# Substitutions in a nanobody against integration host factor subunit beta

Our target was bacterial integration host factor subunit beta.

Target sequence: MTVTKSNLVNRMAESTGWTKVDCEILLNGFLANIIESLQRGNRVELRGFGSFYVKERQPRLVKNPKTKKVLSVDHRFVPIFKPAKNFKLTVNRQLLKKSGLLKNES

Starting nanobody, numbered sequentially along its chain: QVQLQESGGGLVQPGGSLTLSCAASGYGLKILQTGWFRQAPGKENEGVAAIKADSGDTTYADSVKGRFTISRDNAKDTVYLRMNSLKPEDTAIYYCASIIYDRSTGRWYLYWGQGTQVTVSS

A model of the two together, with the target as the first chain:
């Protein structure tokens, strides 16, 4: 089951009393500014949630099959999300509980 | 500099129709999404319709769904709100707003128009 952006927008509208349009506009603006910040090489930190940053992929040397020249063709920048510690812990604990794998819990 | 200008408001009887226009101008505009918002006397501003610039996907508030239609022209420089079956409770100042890239700051902002009055009364 996949929770979509539209599903999240509907949940926010229901919980806030704001319209779906309000929530969607705000959410899209939020996402667009994260993307733009990474495009500038900046880091985005959301305390308690996680951080977004860009990791440079080291170039690789590959042979061009047409010219037989060795070129670097895989030099790229990759956006990364690193969840905060508490985010990781609470997700894991809840899933262990749901599956019956959480021991020593009364 | 970015400017949004609404037009098409006016006085209309219940059951009538109006079409609002939102024209965006400025050098090198990059628009992500445009929405229509309204503020009735004594009430909070509320978003009523939105359209994404790239996909054309639309979203409506429940209060206007089936009566209002948001669209854009093929050149993507004007967004319309066609309002049918108008009711007195639709009386409000209507604003367009767009998420637009501001090259001077390198950030995306929600820019607002000046507003256009829609009045639905006998």
């Amino acid at each position: 089951m996949t929770v979509t952006k539209s599903n999240l927008v509907n949940r926010m509208a229901e919980s806030t009393g704001w319209t779906k349009v309000d929530c969607e506009i705000l959410l899209n603006g939020f996402l667009a500014n994260i993307i733009e910040s990474l495009q500038r090489g900046n880091r985005v930190e959301l305390r308690g949630f996680g951080s977004f940053y860009v990791k440079e992929r080291q170039p690789r040397l590959v042979k061009n099959p047409k010219t037989k020249k060795v070129l670097s063709v895989d030099h790229r920048f990759v956006p990364i999300f690193k969840p905060a510690k508490n985010f990781k812990l609470t997700v894991n604990r809840q899933l262990l509980k749901k599956s019956g794998l959480l021991k020593n819990e009364s | 500099q970015v400017q949004l200008q609404e037009s098409g408001g006016g006085l209309v009887q219940p059951g009538g129709s109006l079409t609002l226009s939102c024209a965006a101008s400025g050098y090198g505009l990059k628009i992500l999404q445009t929405g229509w918002f309204r503020q009735a006397p004594g009430k909070e501003n509320e978003g009523v319709a939105a359209i994404k610039a790239d996909s054309g996907d639309t979203t409506y508030a429940d209060s206007v769904k089936g009566r209002f239609t948001i669209s854009r022209d093929n050149a993507k420089d004007t967004v319309y709100l066609r309002m049918n079956s108008l009711k007195p409770e639709d009386t409000a100042i209507y604003y367009c707003a767009s998420i637009i890239y501001d090259r001077s700051t390198g950030r995306w902002y929600l820019y607002w128009g000046q507003g256009t009055q829609v009045t639905v009364s006998s």

Every structure and binding effect I describe was predicted by computation, and none was measured.

## Step 1: Tyr101Glu

We began in the binder's CDR3 with Tyr101Glu. The tyrosine lay against target Glu36 and hydrogen-bonded to both it and Arg40. Next to the baseline, our starting nanobody, the variant was predicted to bind far worse. No reliable pose emerged. Losing the ring and bringing a negative charge toward Glu36 may both have hurt.

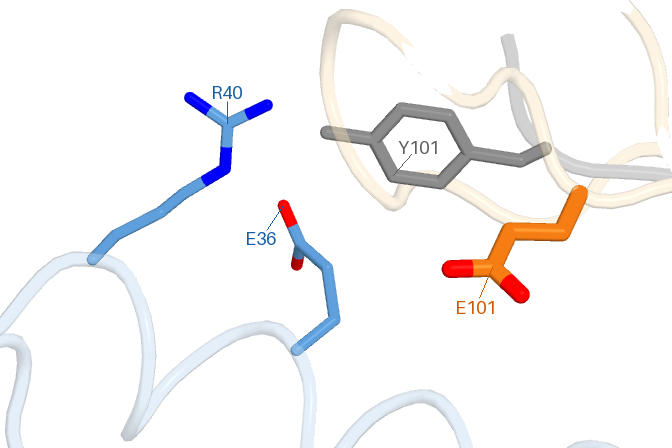
Tyr101Glu near target Glu36 and Arg40, with the old side chain gray, the new one orange and target residues blue. In every panel, a dashed line is a polar contact in that particular model; the text goes by what most predictions agree on, which may be fewer bonds.

## Step 2: Ile99Val

Ile99Val shortened a CDR3 side chain that rested on target Ile25, Asn28 and Gly29. Put simply, the modelled binder stuck far less tightly than the baseline. Its placement became uncertain, perhaps because valine, one carbon smaller, covered too little of this helical surface.

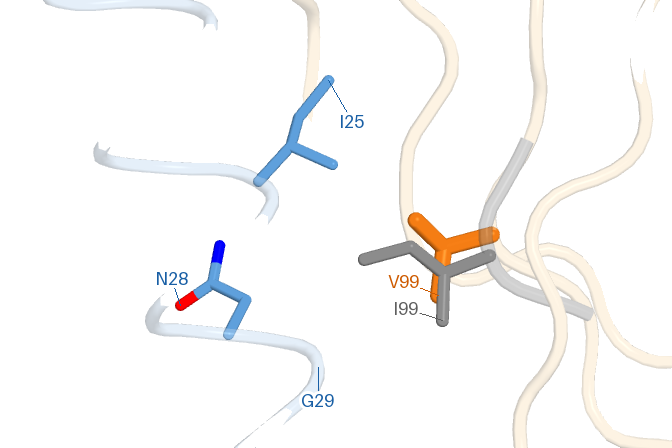
Ile99Val beside target Ile25, Asn28 and Gly29.

## Step 3: Gln33Lys

In CDR1, Gln33Lys replaced a glutamine that hydrogen-bonded to target Glu24 and Asn28 and touched Ile25. The predicted affinity trailed that of the baseline, and the pose was unresolved. Lysine might seem a natural partner for Glu24, but it probably could not replace an amide that both donates and accepts hydrogen bonds.

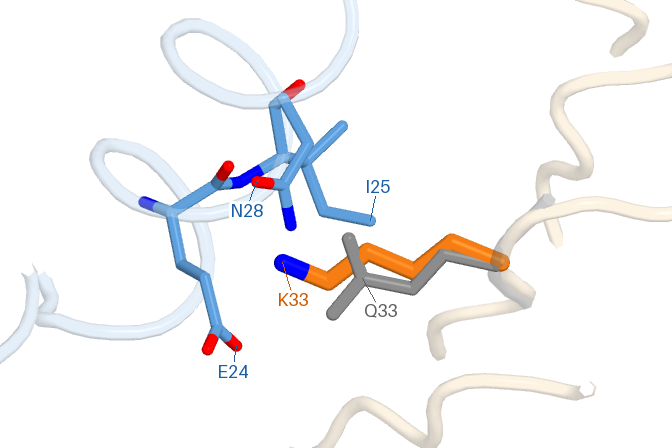
Gln33Lys overlaid on the earlier pose, with target Glu24, Ile25 and Asn28.

## Step 4: Ile99Gly

Ile99Gly removed the whole binder side chain that met target Ile25, Asn28 and Gly29. The computed effect on binding was detrimental, with no dependable pose. Lost nonpolar contact was again a likely cause, though that did not explain why glycine cost less than valine.

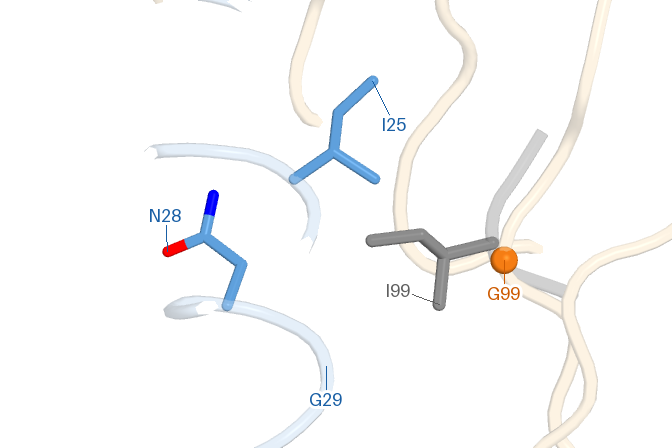
Ile99Gly with target Ile25, Asn28 and Gly29.

## Step 5: Leu32Gln

Leu32Gln put an amide in place of the CDR1 leucine that leaned on target Asn28. The predicted verdict was strongly detrimental. The complex could not be modelled with confidence. Although Asn28 is polar, this spot may have needed the leucine's nonpolar shape more than another hydrogen-bonding group.

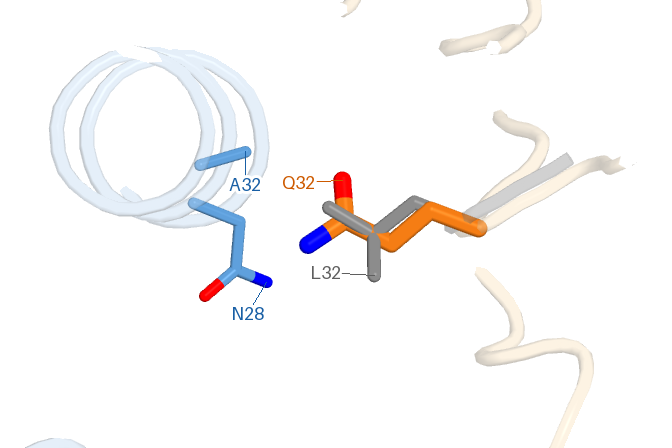
Leu32Gln superimposed on the earlier pose, near target Asn28 and Ala32.

## Step 6: Gln33Pro

Gln33Pro returned to the binder glutamine that bridged target Glu24 and Asn28 beside Ile25. Against the baseline, this variant was expected to bind far worse. It had no trustworthy pose. Proline has no side-chain amide for those hydrogen bonds, and its ring may also have distorted CDR1.

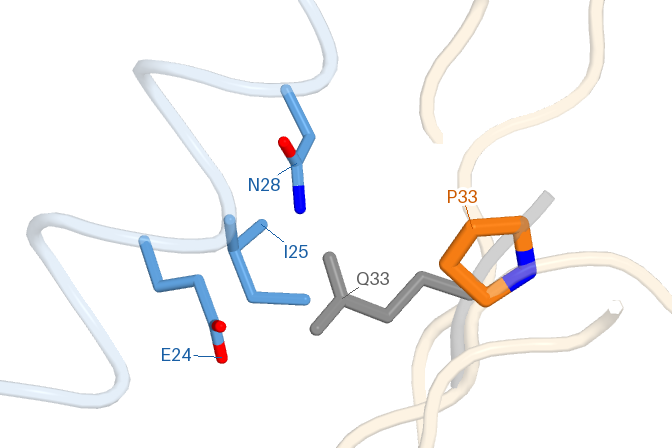
Gln33Pro placed on the earlier pose, with target Glu24, Ile25 and Asn28.

## Step 7: Leu110Val

Leu110Val changed a CDR3 leucine that sat against target Ile25. In short, the binder was predicted to hold on far less tightly, so the starting nanobody remained our baseline. No clear pose was found. Valine is shorter and branches nearer the backbone, so it may have failed to reach Ile25.

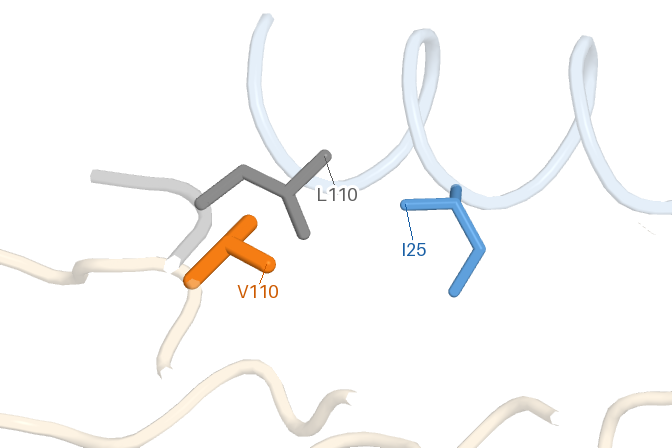
Leu110Val next to target Ile25.

## Step 8: Gly106His

Gly106His added a side chain where CDR3 only grazed target Glu36 and Arg40. The computed affinity exceeded that of the baseline. The histidine now lay against Arg40, and I would infer that its ring supplied useful contact surface where glycine offered almost none. Gly106His was carried forward into the new baseline.

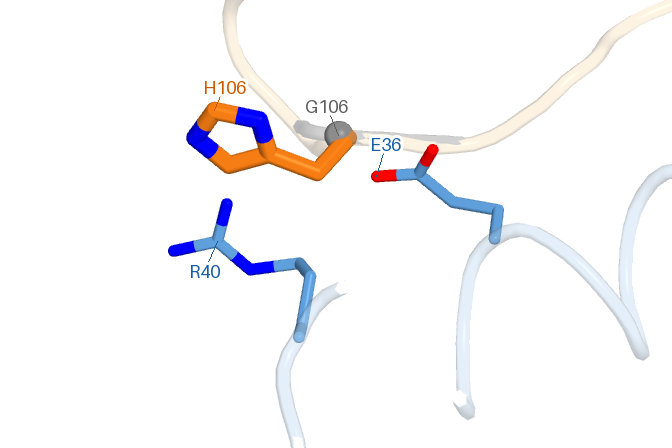
Gly106His beside target Glu36 and Arg40.

## Step 9: Ala50Ile

Ala50Ile enlarged a CDR2 alanine that was in contact with target Ile25. The effect on predicted binding was severely detrimental, and the binder's position became doubtful. With several binder residues already gathered around Ile25, there was probably room for a methyl group but not for isoleucine.

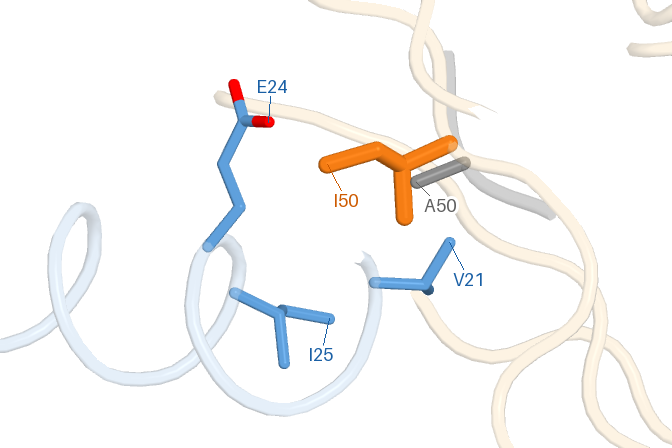
Ala50Ile with target Val21, Glu24 and Ile25.

## Step 10: Gly35Tyr

Gly35Tyr introduced an aromatic ring at a CDR1 position that just brushed target Ile25. The computed verdict was a large loss of binding. No convincing pose remained. A light contact need not mean empty space, and the ring may have crowded the target helix or its own binder neighbors.

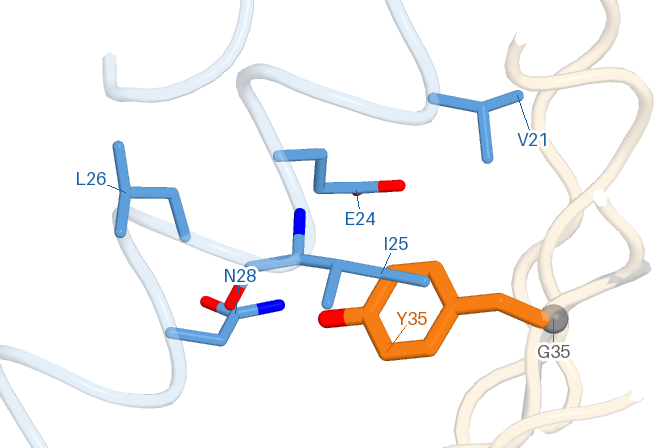
Gly35Tyr overlaid on the earlier pose, among target Val21, Glu24, Ile25, Leu26 and Asn28.

## Step 11: Tyr101Phe

Tyr101Phe removed the hydroxyl from a binder tyrosine that, in this baseline, touched and hydrogen-bonded to target Glu36 but no longer bonded to Arg40. Next to the baseline, the variant was predicted to bind about equally well, and it was not kept. Phenylalanine still rested on Glu36 without the hydrogen bond, suggesting that the ring mattered more than the hydroxyl.

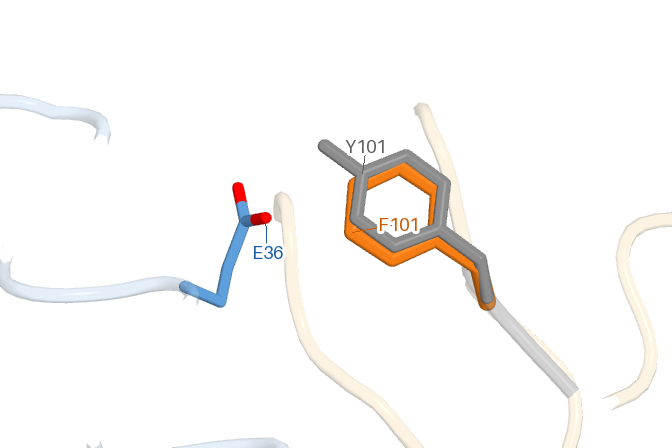
Tyr101Phe beside target Glu36.

## Step 12: Leu110Asn

Leu110Asn exchanged the binder leucine touching target Ile25 for a polar residue of similar shape. Put simply, the modelled grip on the target became far weaker. The pose was uncertain, but an amide would presumably be a poor partner for Ile25, whose side chain offers no hydrogen bonds to replace those with water.

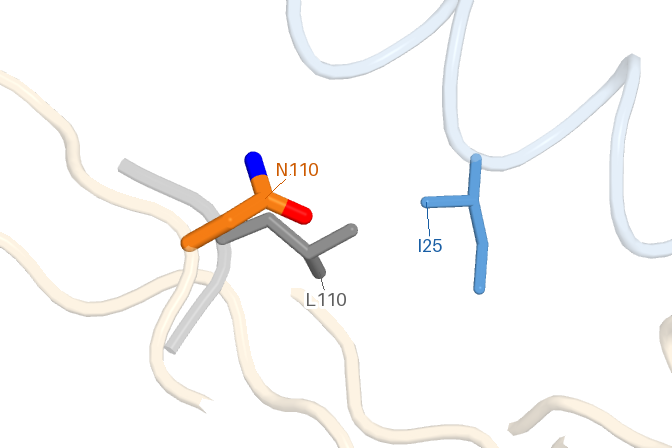
Leu110Asn superimposed on the earlier pose, with target Ile25.

## Step 13: Leu110Tyr

Leu110Tyr gave the same binder position, next to target Ile25, a larger aromatic side chain. The expected affinity fell short of the baseline's, though by less than with valine or asparagine. Tyrosine kept the Ile25 contact and hydrogen-bonded to the backbone of target Ile25 and Leu26. Those contacts did not explain the loss; leucine may simply have fitted better.

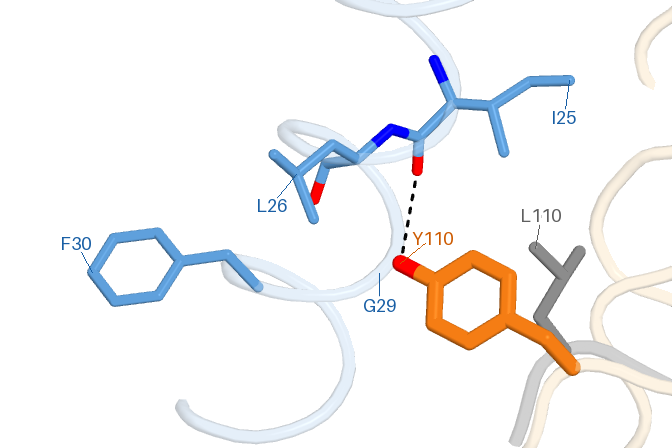
Leu110Tyr with target Ile25, Leu26, Gly29 and Phe30.

## Step 14: Trp108Asn

Trp108Asn replaced a CDR3 tryptophan that covered target Ala32 and Asn33 and made a backbone hydrogen bond with the latter. The modelled effect on binding was highly detrimental, leaving no reliable pose. A backbone bond could in principle survive this substitution, so loss of the broad indole surface was the likelier cause.

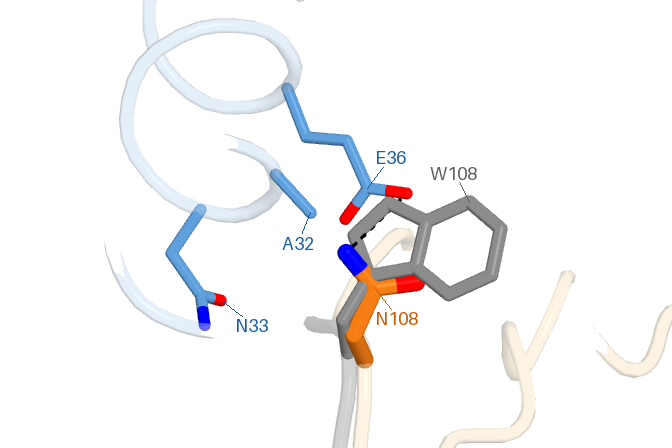
Trp108Asn near target Ala32, Asn33 and Glu36.

## Step 15: Leu32Ile

Leu32Ile moved the branch point of the binder side chain resting on target Asn28. The prediction came back strongly detrimental, with the binder's placement unresolved. Since these residues are equal in size and both nonpolar, I would suspect shape or backbone preference.

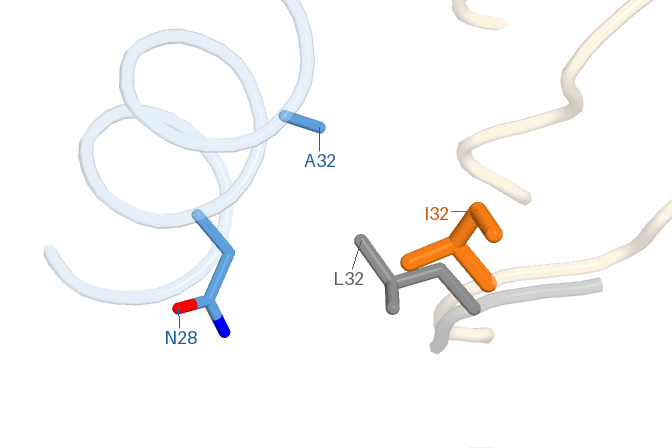
Leu32Ile beside target Asn28 and Ala32.

## Step 16: Gly35Ser

Gly35Ser added a small polar side chain where the binder's glycine skimmed target Ile25. Compared with the baseline, the variant was computed to bind far worse. It gave no credible pose. With both serine and tyrosine faring so poorly, this position probably needed glycine's minimal size or its backbone freedom.

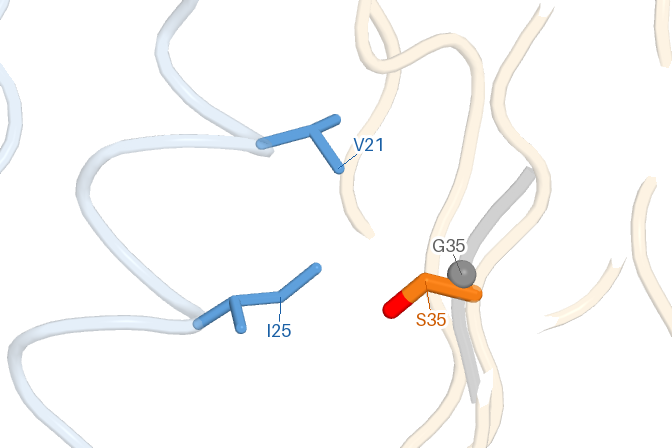
Gly35Ser with target Val21 and Ile25.

## Step 17: Leu32Phe

Leu32Phe placed an aromatic ring where the binder's leucine met target Asn28. In plain terms, the nanobody was predicted to stick far less tightly. Its new contacts could not be established. Polar, differently branched and larger replacements had now all lost ground, which pointed to a specific fit for leucine.

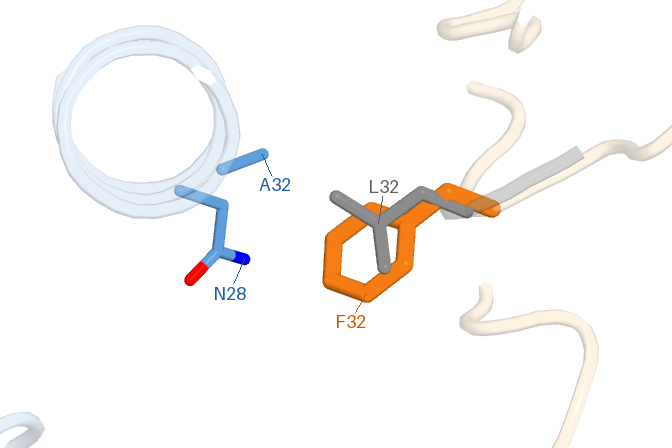
Leu32Phe near target Asn28 and Ala32.

## Step 18: Ile99Trp

Ile99Trp put an indole in place of the binder isoleucine, which in this baseline touched target Ile25 and Asn28. The predicted affinity far exceeded that of the baseline, and the substitution was kept. Tryptophan lay against target Ile25 and Gly29 and hydrogen-bonded to the Ile25 backbone. Having no side chain, Gly29 probably left a hollow on the helix that a broad ring could fill. Elsewhere, binder Thr59 gained contact with target Val21, while binder Gln33 lost its hydrogen bond to target Glu24.

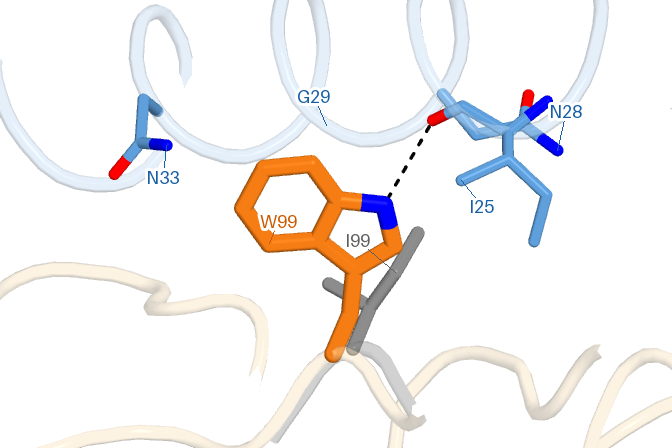
Ile99Trp with target Ile25, Asn28, Gly29 and Asn33.

## The resulting design

The best design overall carried Ile99Trp+Gly106His. It was predicted to bind far better than the starting nanobody, and its interface was modelled with confidence.

Final sequence: QVQLQESGGGLVQPGGSLTLSCAASGYGLKILQTGWFRQAPGKENEGVAAIKADSGDTTYADSVKGRFTISRDNAKDTVYLRMNSLKPEDTAIYYCASWIYDRSTHRWYLYWGQGTQVTVSS

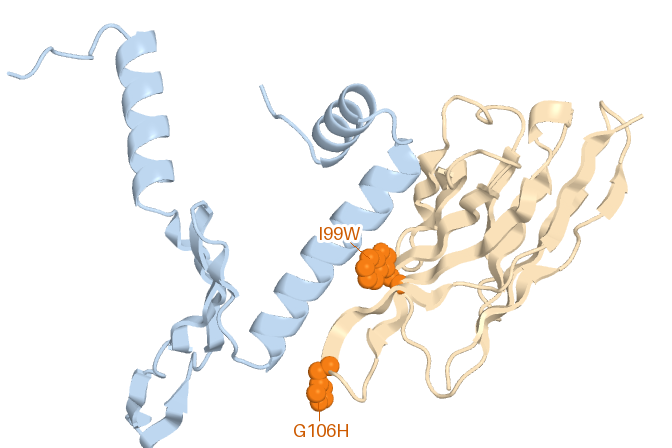
The whole final complex, with the target pale blue, the binder pale orange and the side chains changed by Ile99Trp+Gly106His as orange spheres.

## What this target wants from a binder

So what did the predictions favor? At the center was a close, largely nonpolar fit around target Ile25, supplied by binder Gln33, Phe37, Ala50, Trp99 and Leu110. Position 99 did best with a large aromatic residue able to donate a hydrogen bond, while position 110 preferred leucine, and positions 35 and 50 preferred to stay glycine and alanine. At target Asn28, the predictions favored the shape of binder Leu32 and the amide of binder Gln33.

Farther along the helix, they favored rings: binder Trp108 over target Ala32 and Asn33, tyrosine or phenylalanine at binder position 101 against target Glu36, and binder His106 against target Arg40. At the other end, binder Gly47 made backbone hydrogen bonds to target Thr19 and Asp22, binder Thr59 hydrogen-bonded to target Glu24, and binder Asp62 formed a salt bridge with target Lys20. Those three positions were never varied, so their importance remained untested.

Within the binder, the predictions argued against shrinking residues 99 or 108, enlarging 35 or 50, putting glutamate at 101, and putting lysine or proline at 33. Even conservative replacements of Leu32 and Leu110 were costly, so matching shape appeared to matter alongside matching chemistry.